# Replacements in a minibinder against a Peptoniphilus PF11148 protein

The target is a PF11148 family protein from Peptoniphilus, possibly a single domain of it.

Target sequence: MITKRSVRFRLKDETAKVFSVTFDNPKEDIKQADIAAFNSFVMENDIFRPYGAKVASLVGAELVTVTRTDIK

Starting binder: ESLVDKLKKTYKRFISDSELSEEIKEEAREALEYIEKAEKKDGEKLSEREALMLQVEAIDLYARSRGAQFVYPGKKGISVESSKNFIKSKLNQ

The two are predicted to dock like this:
């Protein structure tokens, strides 16, 4: 049984430092369009700079799931 | 363009988005009101900690607009929850 789902976005800033943003409980049918929308939000608003430099690109995104099964 | 100006623009976009829930829009209004009060009090000065909390809140509002929640691991006691509580508490003073 899946008990937790999250999406982890990996971003790279203009100094080539990589960092992650994680959203819990993403919608069930997450698609590339959703990844692109997040990327656009970050790039257009430019309000999140963990290392001081502007975000340059989205490196990747992954769905992370946790499944738990009772052992009888 | 200053970080304060960018934050104001981001929150204004949330407020004007008719497809967002009233809860999200109200939280964006509270954040914008806080920024505007800080500008009047000290000529736009937000501390580094205040600016970070407003950044965290904005990303969480975006995540919630997509049905998700931002997980900010926290540095020096800043979290999504503490950022929200800080903004609300300052508006009530």
């Amino acid at each position: 049984m899946i008990t937790k789902r999250s999406v982890r976005f990996r971003l790279k800033d203009e100094t080539a430092k990589v960092f992650s943003v994680t959203f819990d409980n993403p919608k069930e049918d997450i698609k590339q369009a959703d990844i692109a929308a997040f990327n656009s939000f970050v790039m257009e608003n430019d309000i999140f700079r963990p290392y001081g430099a502007k975000v340059a690109s989205l490196v990747g995104a992954e769905l992370v799931t946790v499944t738990r099964t009772d052992i009888k | 363009e200053s970080l304060v100006d960018k934050l104001k623009k981001t929150y204004k976009r949330f407020i004007s988005d008719s497809e967002l829930s009233e809860e999200i829009k109200e939280e964006a209004r509270e954040a914008l009101e806080y920024i505007e009060k800080a500008e009047k009090k000290d000529g736009e000065k937000l501390s580094e900690r205040e600016a970070l909390m407003l950044q965290v809140e904005a990303i969480d509002l975006y995540a919630r607009s997509r049905g998700a929640q931002f997980v900010y691991p926290g540095k020096k006691g800043i979290s999504v929850e503490s950022s929200k509580n800080f903004i609300k508490s300052k508006l009530n003073q």

All structures and binding changes here are computed predictions, and none has been confirmed by measurement.

## Helix 3 and its neighbours

So here's the deal with the I59A + Y72D mutant: it is predicted to bind far worse than the starting design. Ile59, in the binder's helix 3, rests against the target's Phe23 and Phe48, whereas the small alanine meets only Phe41. The binder's loop residue 72 trades a glancing contact with the target's Phe48 for a backbone hydrogen bond to Asn25, and the binder docks differently. Losing nonpolar bulk among the aromatic rings is a plausible cause, though neither replacement is tested alone.

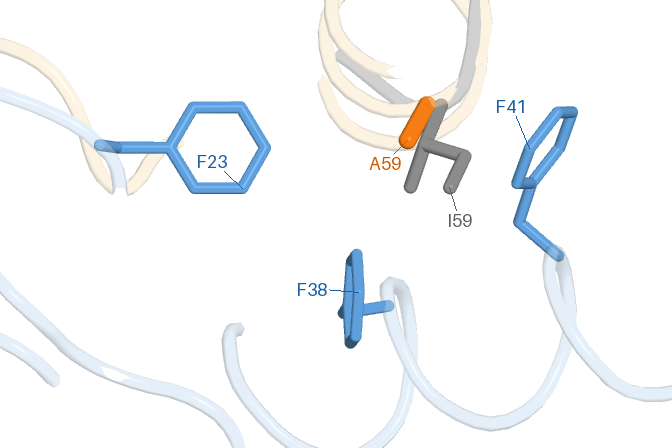
I59A near the target's Phe23, Phe38 and Phe41, with the old binder laid onto the new pose; in the close-ups, old side chains are gray, new ones orange and target residues blue. These views use one predicted model apiece and draw its polar contacts as dashes; the description keeps to bonds found in a majority of the models.

The predicted binding outcome for Q55D + F70L, compared with the running best (still the starting design), is a loss. In helix 3, Gln55 lies against the target's Ile47; aspartate keeps that contact, adds Phe48 and hydrogen-bonds to the Arg49 backbone. In the binder's loop, Leu70 meets the target's Val21 and Phe23 just as phenylalanine does. The added contacts do not explain the loss, which might reflect a charge beside nonpolar groups or the smaller surface of leucine.

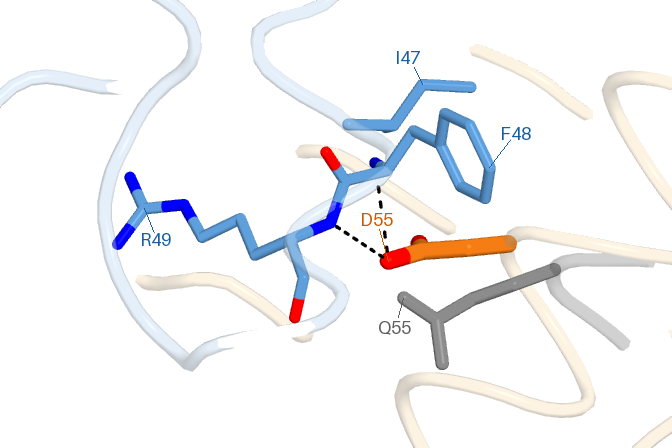
Q55D with the target's Ile47, Phe48 and Arg49.

Change: K6F + Q55R. Predicted effect on the binder's hold on the target: far looser. Lys6, in the binder's helix 1, forms a salt bridge with the target's Asp46, which phenylalanine cannot do. Arginine at binder position 55 could also bring positive charge near the target's Arg49. The mutant has no reliable docking, so both explanations are conjecture.

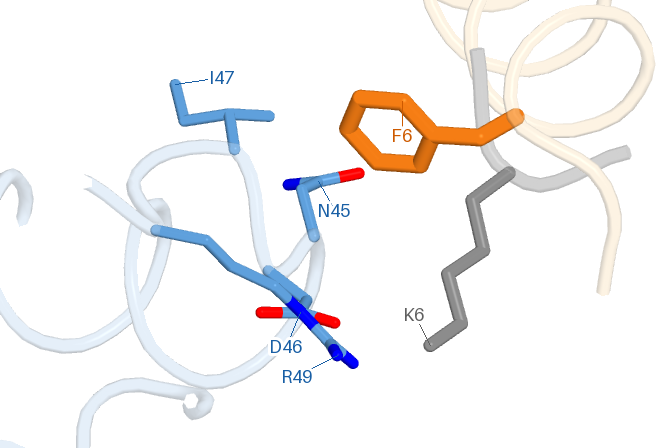
K6F with the target's Asn45, Asp46, Ile47 and Arg49.

Consider Q55E + Q69L, which is predicted to worsen binding. The binder's Glu55 still touches the target's Ile47, and Leu69 keeps the backbone hydrogen bond from the binder's loop to the target's Asp24. These unchanged contacts leave the result unexplained, although this is again a weaker mutant with an acid at position 55.

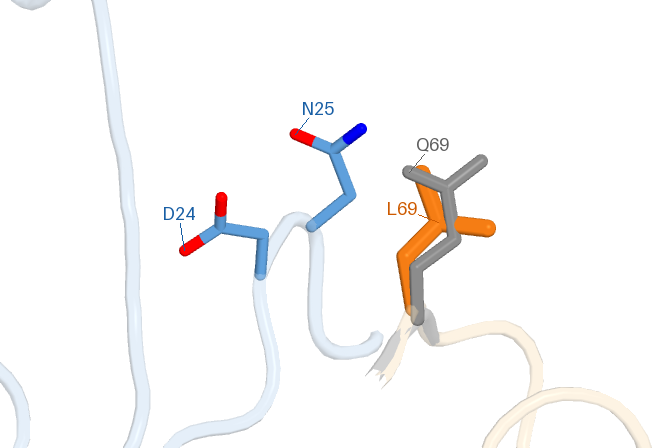
Q69L with the target's Asp24 and Asn25.

If A68Y + V71R is introduced, binding is expected to stay about the same. In the binder's loop, Tyr68 extends alanine's contact with the target's Phe23 to Pro26 and Ile30. Arg71 keeps the backbone hydrogen bond to the target's Thr22 and gains a salt bridge with Asp24, but stops packing against Thr22 and approaches the like-charged Lys4. Gains and costs may cancel, and neither replacement is kept.

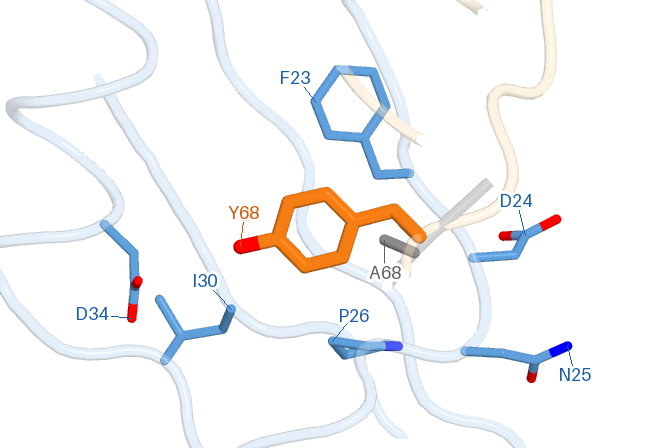
A68Y with target residues including Phe23, Pro26 and Ile30.

The Q55W mutant shows poorer predicted binding. Tryptophan reaches the target's Phe48 as well as the Ile47 that glutamine touches, so a wider contact is not enough. The rigid ring may fit poorly against this target loop, and it lacks glutamine's flexible amide.

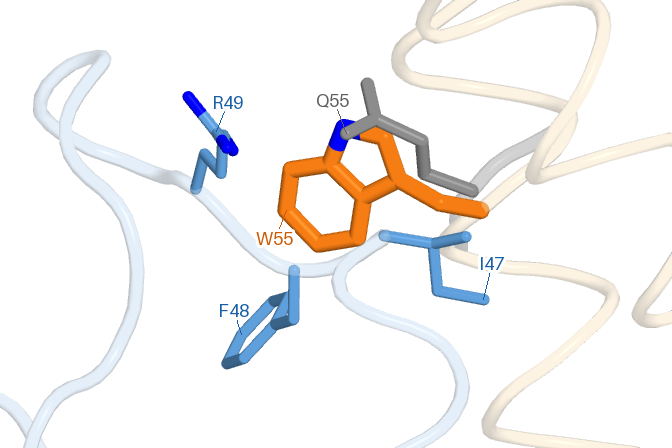
Q55W with the target's Ile47, Phe48 and Arg49.

So here's the deal with Y62T + A63F: its predicted binding is far worse. Tyr62, in the binder's helix 3, sits among the target's Phe23, Phe38 and Phe41 and hydrogen-bonds to the backbone of Ala37 and Phe38. The binder's Ala63 lies against the same Phe23. Threonine could leave a cavity and phenylalanine could crowd its neighbours, but no dependable pose emerges to check either idea.

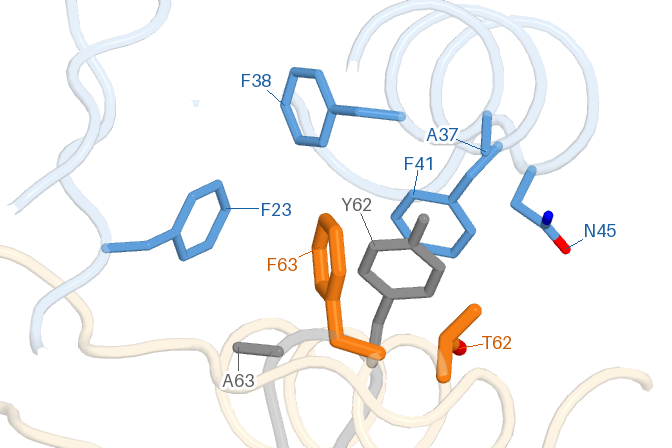
Y62T + A63F with target residues including Phe23, Phe38 and Phe41.

For L3W + Y62F, the predicted outcome against the running best is a loss. Leu3, in the binder's helix 1, touches the target's Ile47, while tryptophan finds no stable partner. The binder's Phe62 stays among the aromatic rings and adds the target's Ala37, but without a hydroxyl it loses the hydrogen bonds. Either loss could matter, and a new salt bridge from the binder's Arg66 to the target's Asp34 does not appear to compensate.

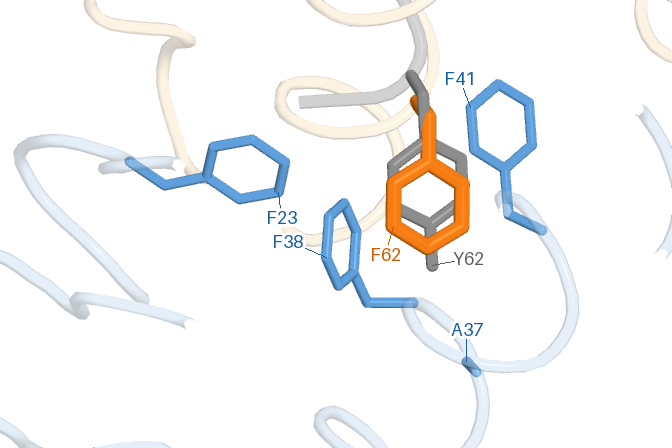
Y62F with the target's Phe23, Ala37, Phe38 and Phe41.

## Helix 1 and the target loop around Ile47

Change: L7G + Q55M. Predicted effect on the binder's hold: far looser. The binder's Leu7 and Gln55 both rest on the target's Ile47, and the mutant cannot be placed with confidence. Glycine removes a nonpolar side chain and tends to destabilize helices, making it a suspect, but methionine's share is unknown.

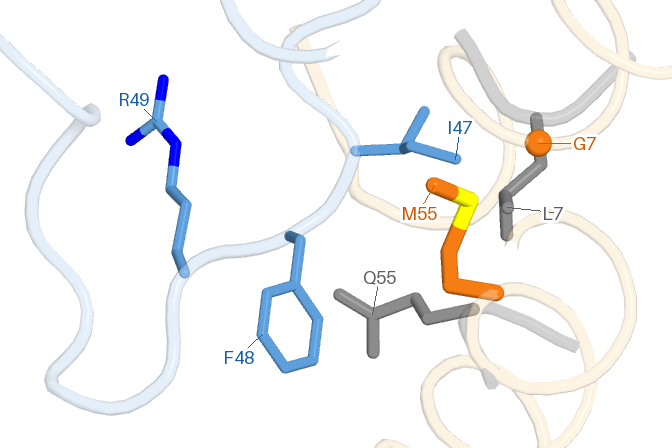
L7G + Q55M laid onto the earlier design's pose, with the target's Ile47, Phe48 and Arg49.

Consider T10E + V71F, which is predicted to worsen binding greatly. Thr10, in the binder's helix 1, nestles against the target's Phe41, Asn45 and Ile47 and hydrogen-bonds to Asn45. The binder's Val71 lies on the target's Thr22 and Asp24. Glutamate would put a charge in a largely nonpolar site, and phenylalanine might disturb the loop's backbone pairing, but the pose is too uncertain to say.

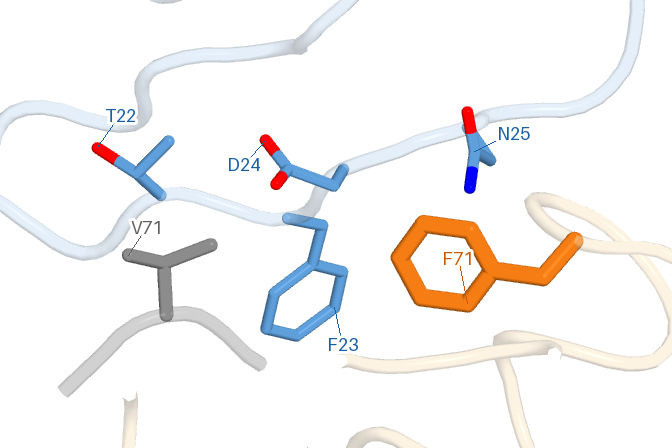
V71F laid onto the earlier design's pose, with the target's Thr22, Phe23, Asp24 and Asn25.

If T10V is introduced, binding is predicted to improve, and this mutant becomes the running best. Valine has threonine's shape with a methyl in place of the hydroxyl. It gives up the hydrogen bond to the target's Asn45 but still meets Phe41, Asn45 and Ile47, suggesting that nonpolar fit matters more here. Nearby, the binder's Leu52 reaches the target's Pro50, and Gln55 gains Phe48 and a hydrogen bond to the Arg49 backbone.

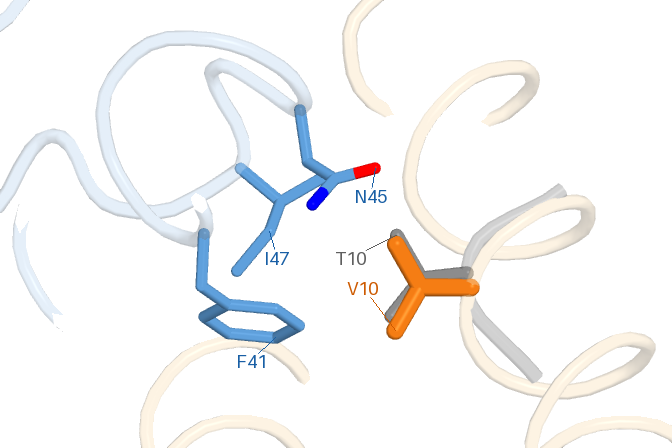
T10V with the target's Phe41, Asn45 and Ile47.

## The end of helix 3 and the following loop

The R66F + F70Q mutant shows essentially unchanged predicted binding and is set aside. Arg66, in the binder's helix 3, has no steady partner, whereas phenylalanine meets the target's Phe9, Phe23, Lys27, Ile30, Asp34 and Phe38, with a backbone hydrogen bond to Lys27. Meanwhile the binder's Gln70 loses the target's Val21, and Tyr62 loses Phe23 and its hydrogen bond to Phe38. The new patch may come at the expense of the existing one.

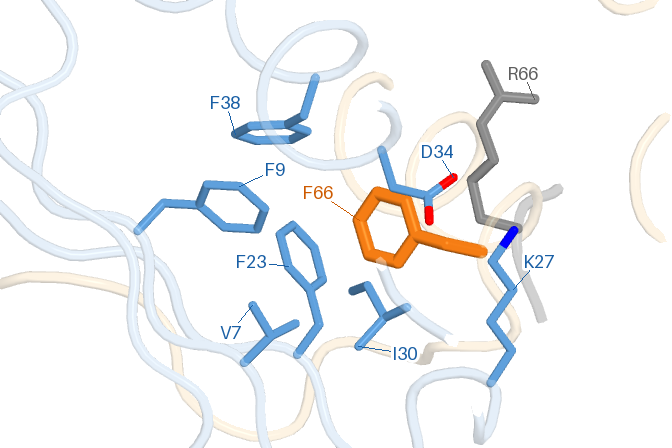
R66F with target residues including Phe9, Phe23, Ile30 and Phe38.

So here's the deal with Y72D + K75F: it is predicted to bind better, and both replacements enter the running best. In the binder's loop, Lys75 touches the target's Tyr51 and hydrogen-bonds to the Pro50 backbone. Phenylalanine instead settles among Phe19, Phe48, Pro50 and Tyr51, a ring-lined site that should suit it. The binder's Asp72 gives up tyrosine's contact with the target's Phe48 and makes no lasting new one. Phe75 looks the likelier contributor, but this pair cannot establish that.

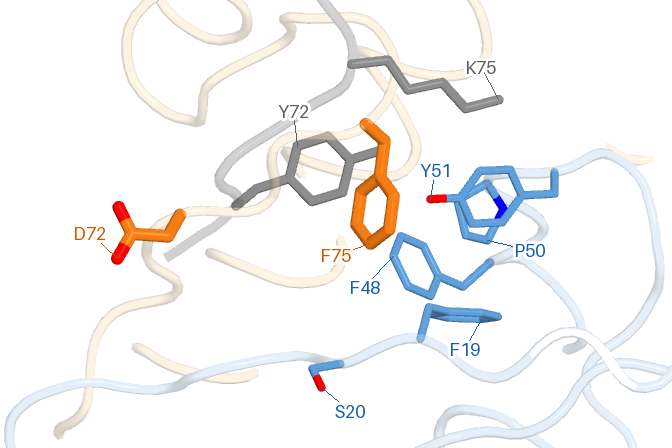
Y72D + K75F with target residues including Phe19, Phe48, Pro50 and Tyr51.

The predicted outcome for R66F alone, against the new running best, is a large loss. Arginine only grazes the target's Asp34 and Ala37, and phenylalanine now meets just Phe23. The binder's Val10 and Ile59 both lose the target's Phe41, and Gln55 loses Phe48. As in the earlier pairing, the ring seems to disturb central contacts, this time with little in return.

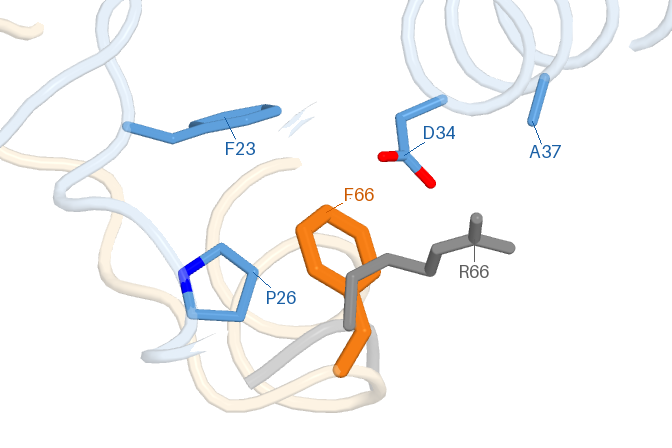
R66F with the target's Phe23, Pro26, Asp34 and Ala37.

## Across the aromatic core and its rim

Change: Y62F + K76Q. Predicted effect on the binder's hold: looser. Binder loop position 76 only brushes the target's Pro50 with either side chain. The binder's Phe62 keeps its aromatic neighbours and adds the target's Ala37, but loses the hydrogen bond to the Phe38 backbone. Both Y62F mutants fare worse, which points to the hydroxyl without isolating it.

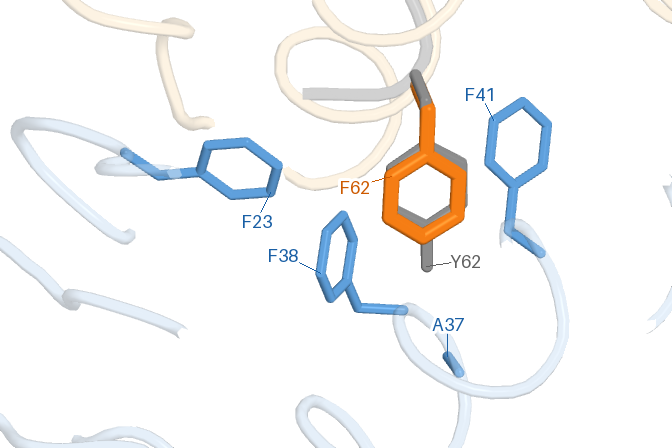
Y62F beside the target's Phe23, Ala37, Phe38 and Phe41.

Consider K6R + S83V, which is predicted to improve binding and becomes the running best. The binder's Arg6 keeps the salt bridge with the target's Asp46 and adds a hydrogen bond to its backbone, while remaining near the like-charged Arg49. Position 83, in the binder's helix 4, has no steady target contact before or after. Elsewhere, the binder's Ile59 gains the target's Phe38, and Gln69 hydrogen-bonds to Asn25. Arginine's extra hydrogen-bond donors offer an explanation, but valine could act through the binder's fold.

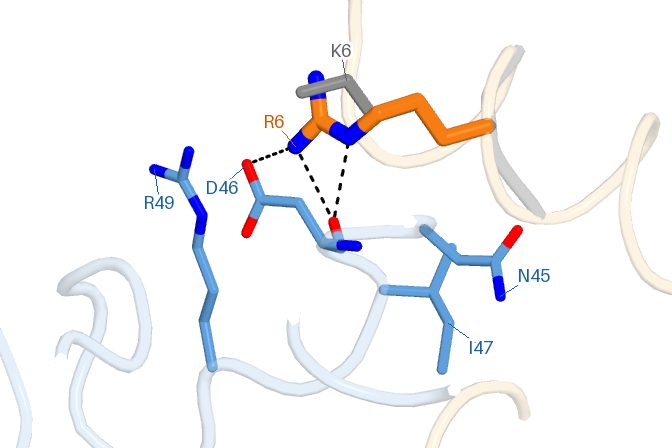
K6R with the target's Asn45, Asp46, Ile47 and Arg49.

If I59M + R66F is introduced, binding is expected to weaken. The binder's Met59 keeps the target's Phe38, Phe41 and Phe48 but exchanges Phe23 for Val21. The binder's Phe66, replacing the lightly engaged arginine, meets the target's Phe23, Pro26 and Lys27 and forms a backbone hydrogen bond to Lys27. The binder's Gln69 loses its bond to the target's Asn25. Given R66F's earlier result alone, methionine cannot be singled out.

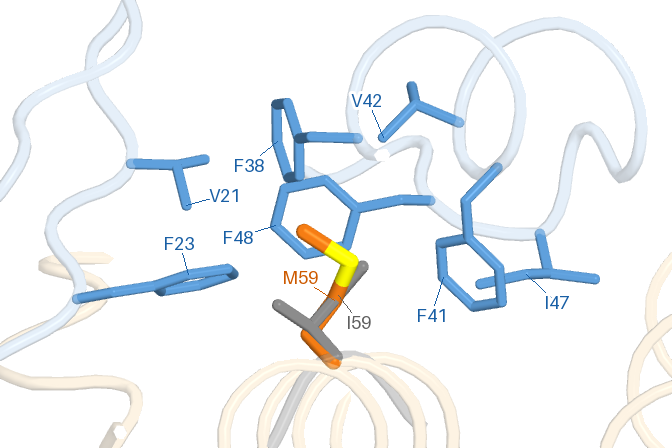
I59M with target residues including Val21, Phe23, Phe38, Phe41 and Phe48.

The F75K mutant shows poorer predicted binding. Restoring lysine removes the binder's contacts from this position to the target's Phe19, Phe48, Pro50 and Tyr51, leaving only a faint touch on Asn25. This single reversal supports the inference that the ring contributes to the earlier gain with Y72D + K75F.

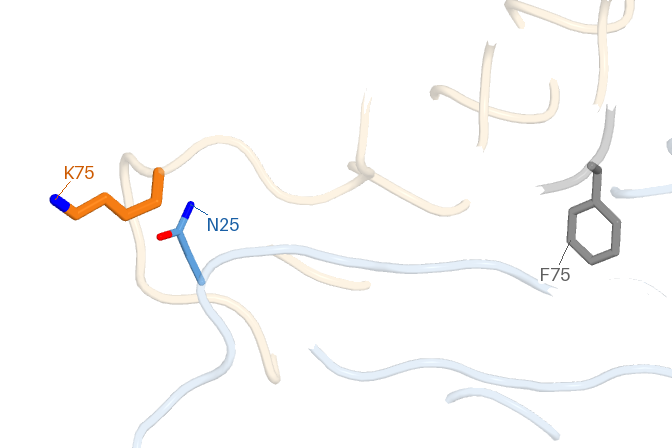
F75K with the target's Asn25, the old binder laid onto the new pose.

## What the target asks of a binder

The best design overall carries K6R + T10V + Y72D + K75F + S83V. It is predicted to bind far better than the starting design, with a confidently modelled interface.

Final binder: ESLVDRLKKVYKRFISDSELSEEIKEEAREALEYIEKAEKKDGEKLSEREALMLQVEAIDLYARSRGAQFVDPGFKGISVESVKNFIKSKLNQ

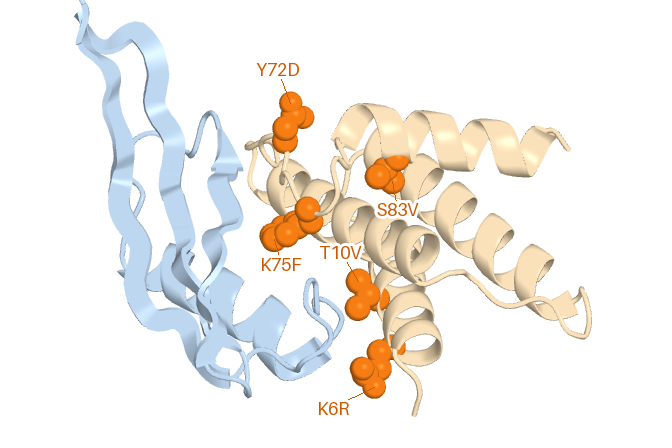
The final complex, with the target pale blue, the binder pale orange and side chains that differ from the start as orange spheres.

The predictions favor a close nonpolar fit over the target's Phe23, Phe38, Phe41, Ile47 and Phe48. The binder's helix 1 supplies Leu3, Leu7, Phe14 and a small, branched Val10, while helix 3 supplies Ile59, Ala63 and Tyr62, whose hydroxyl can reach the target's backbone. An aromatic ring at binder position 75 suits the site formed by the target's Phe19, Phe48, Pro50 and Tyr51. Valine at 10 and phenylalanine at 75 have the most direct support, as each is tested by a single replacement.

Around this core, the models favor a positive side chain at binder position 6 for the target's Asp46, with arginine in the best design, and glutamine at 55, where every mutant tried fares worse. They also retain the backbone pairing of binder residues 69 and 71 with the target's Asp24 and Thr22.

The predictions argue against tryptophan at binder position 55 and phenylalanine at 66, despite the extra contacts these can make. Less certainly, because the evidence comes from paired replacements, they discourage shrinking positions 7, 59 or 62, removing the Tyr62 hydroxyl, and placing a charge at 10 or 55.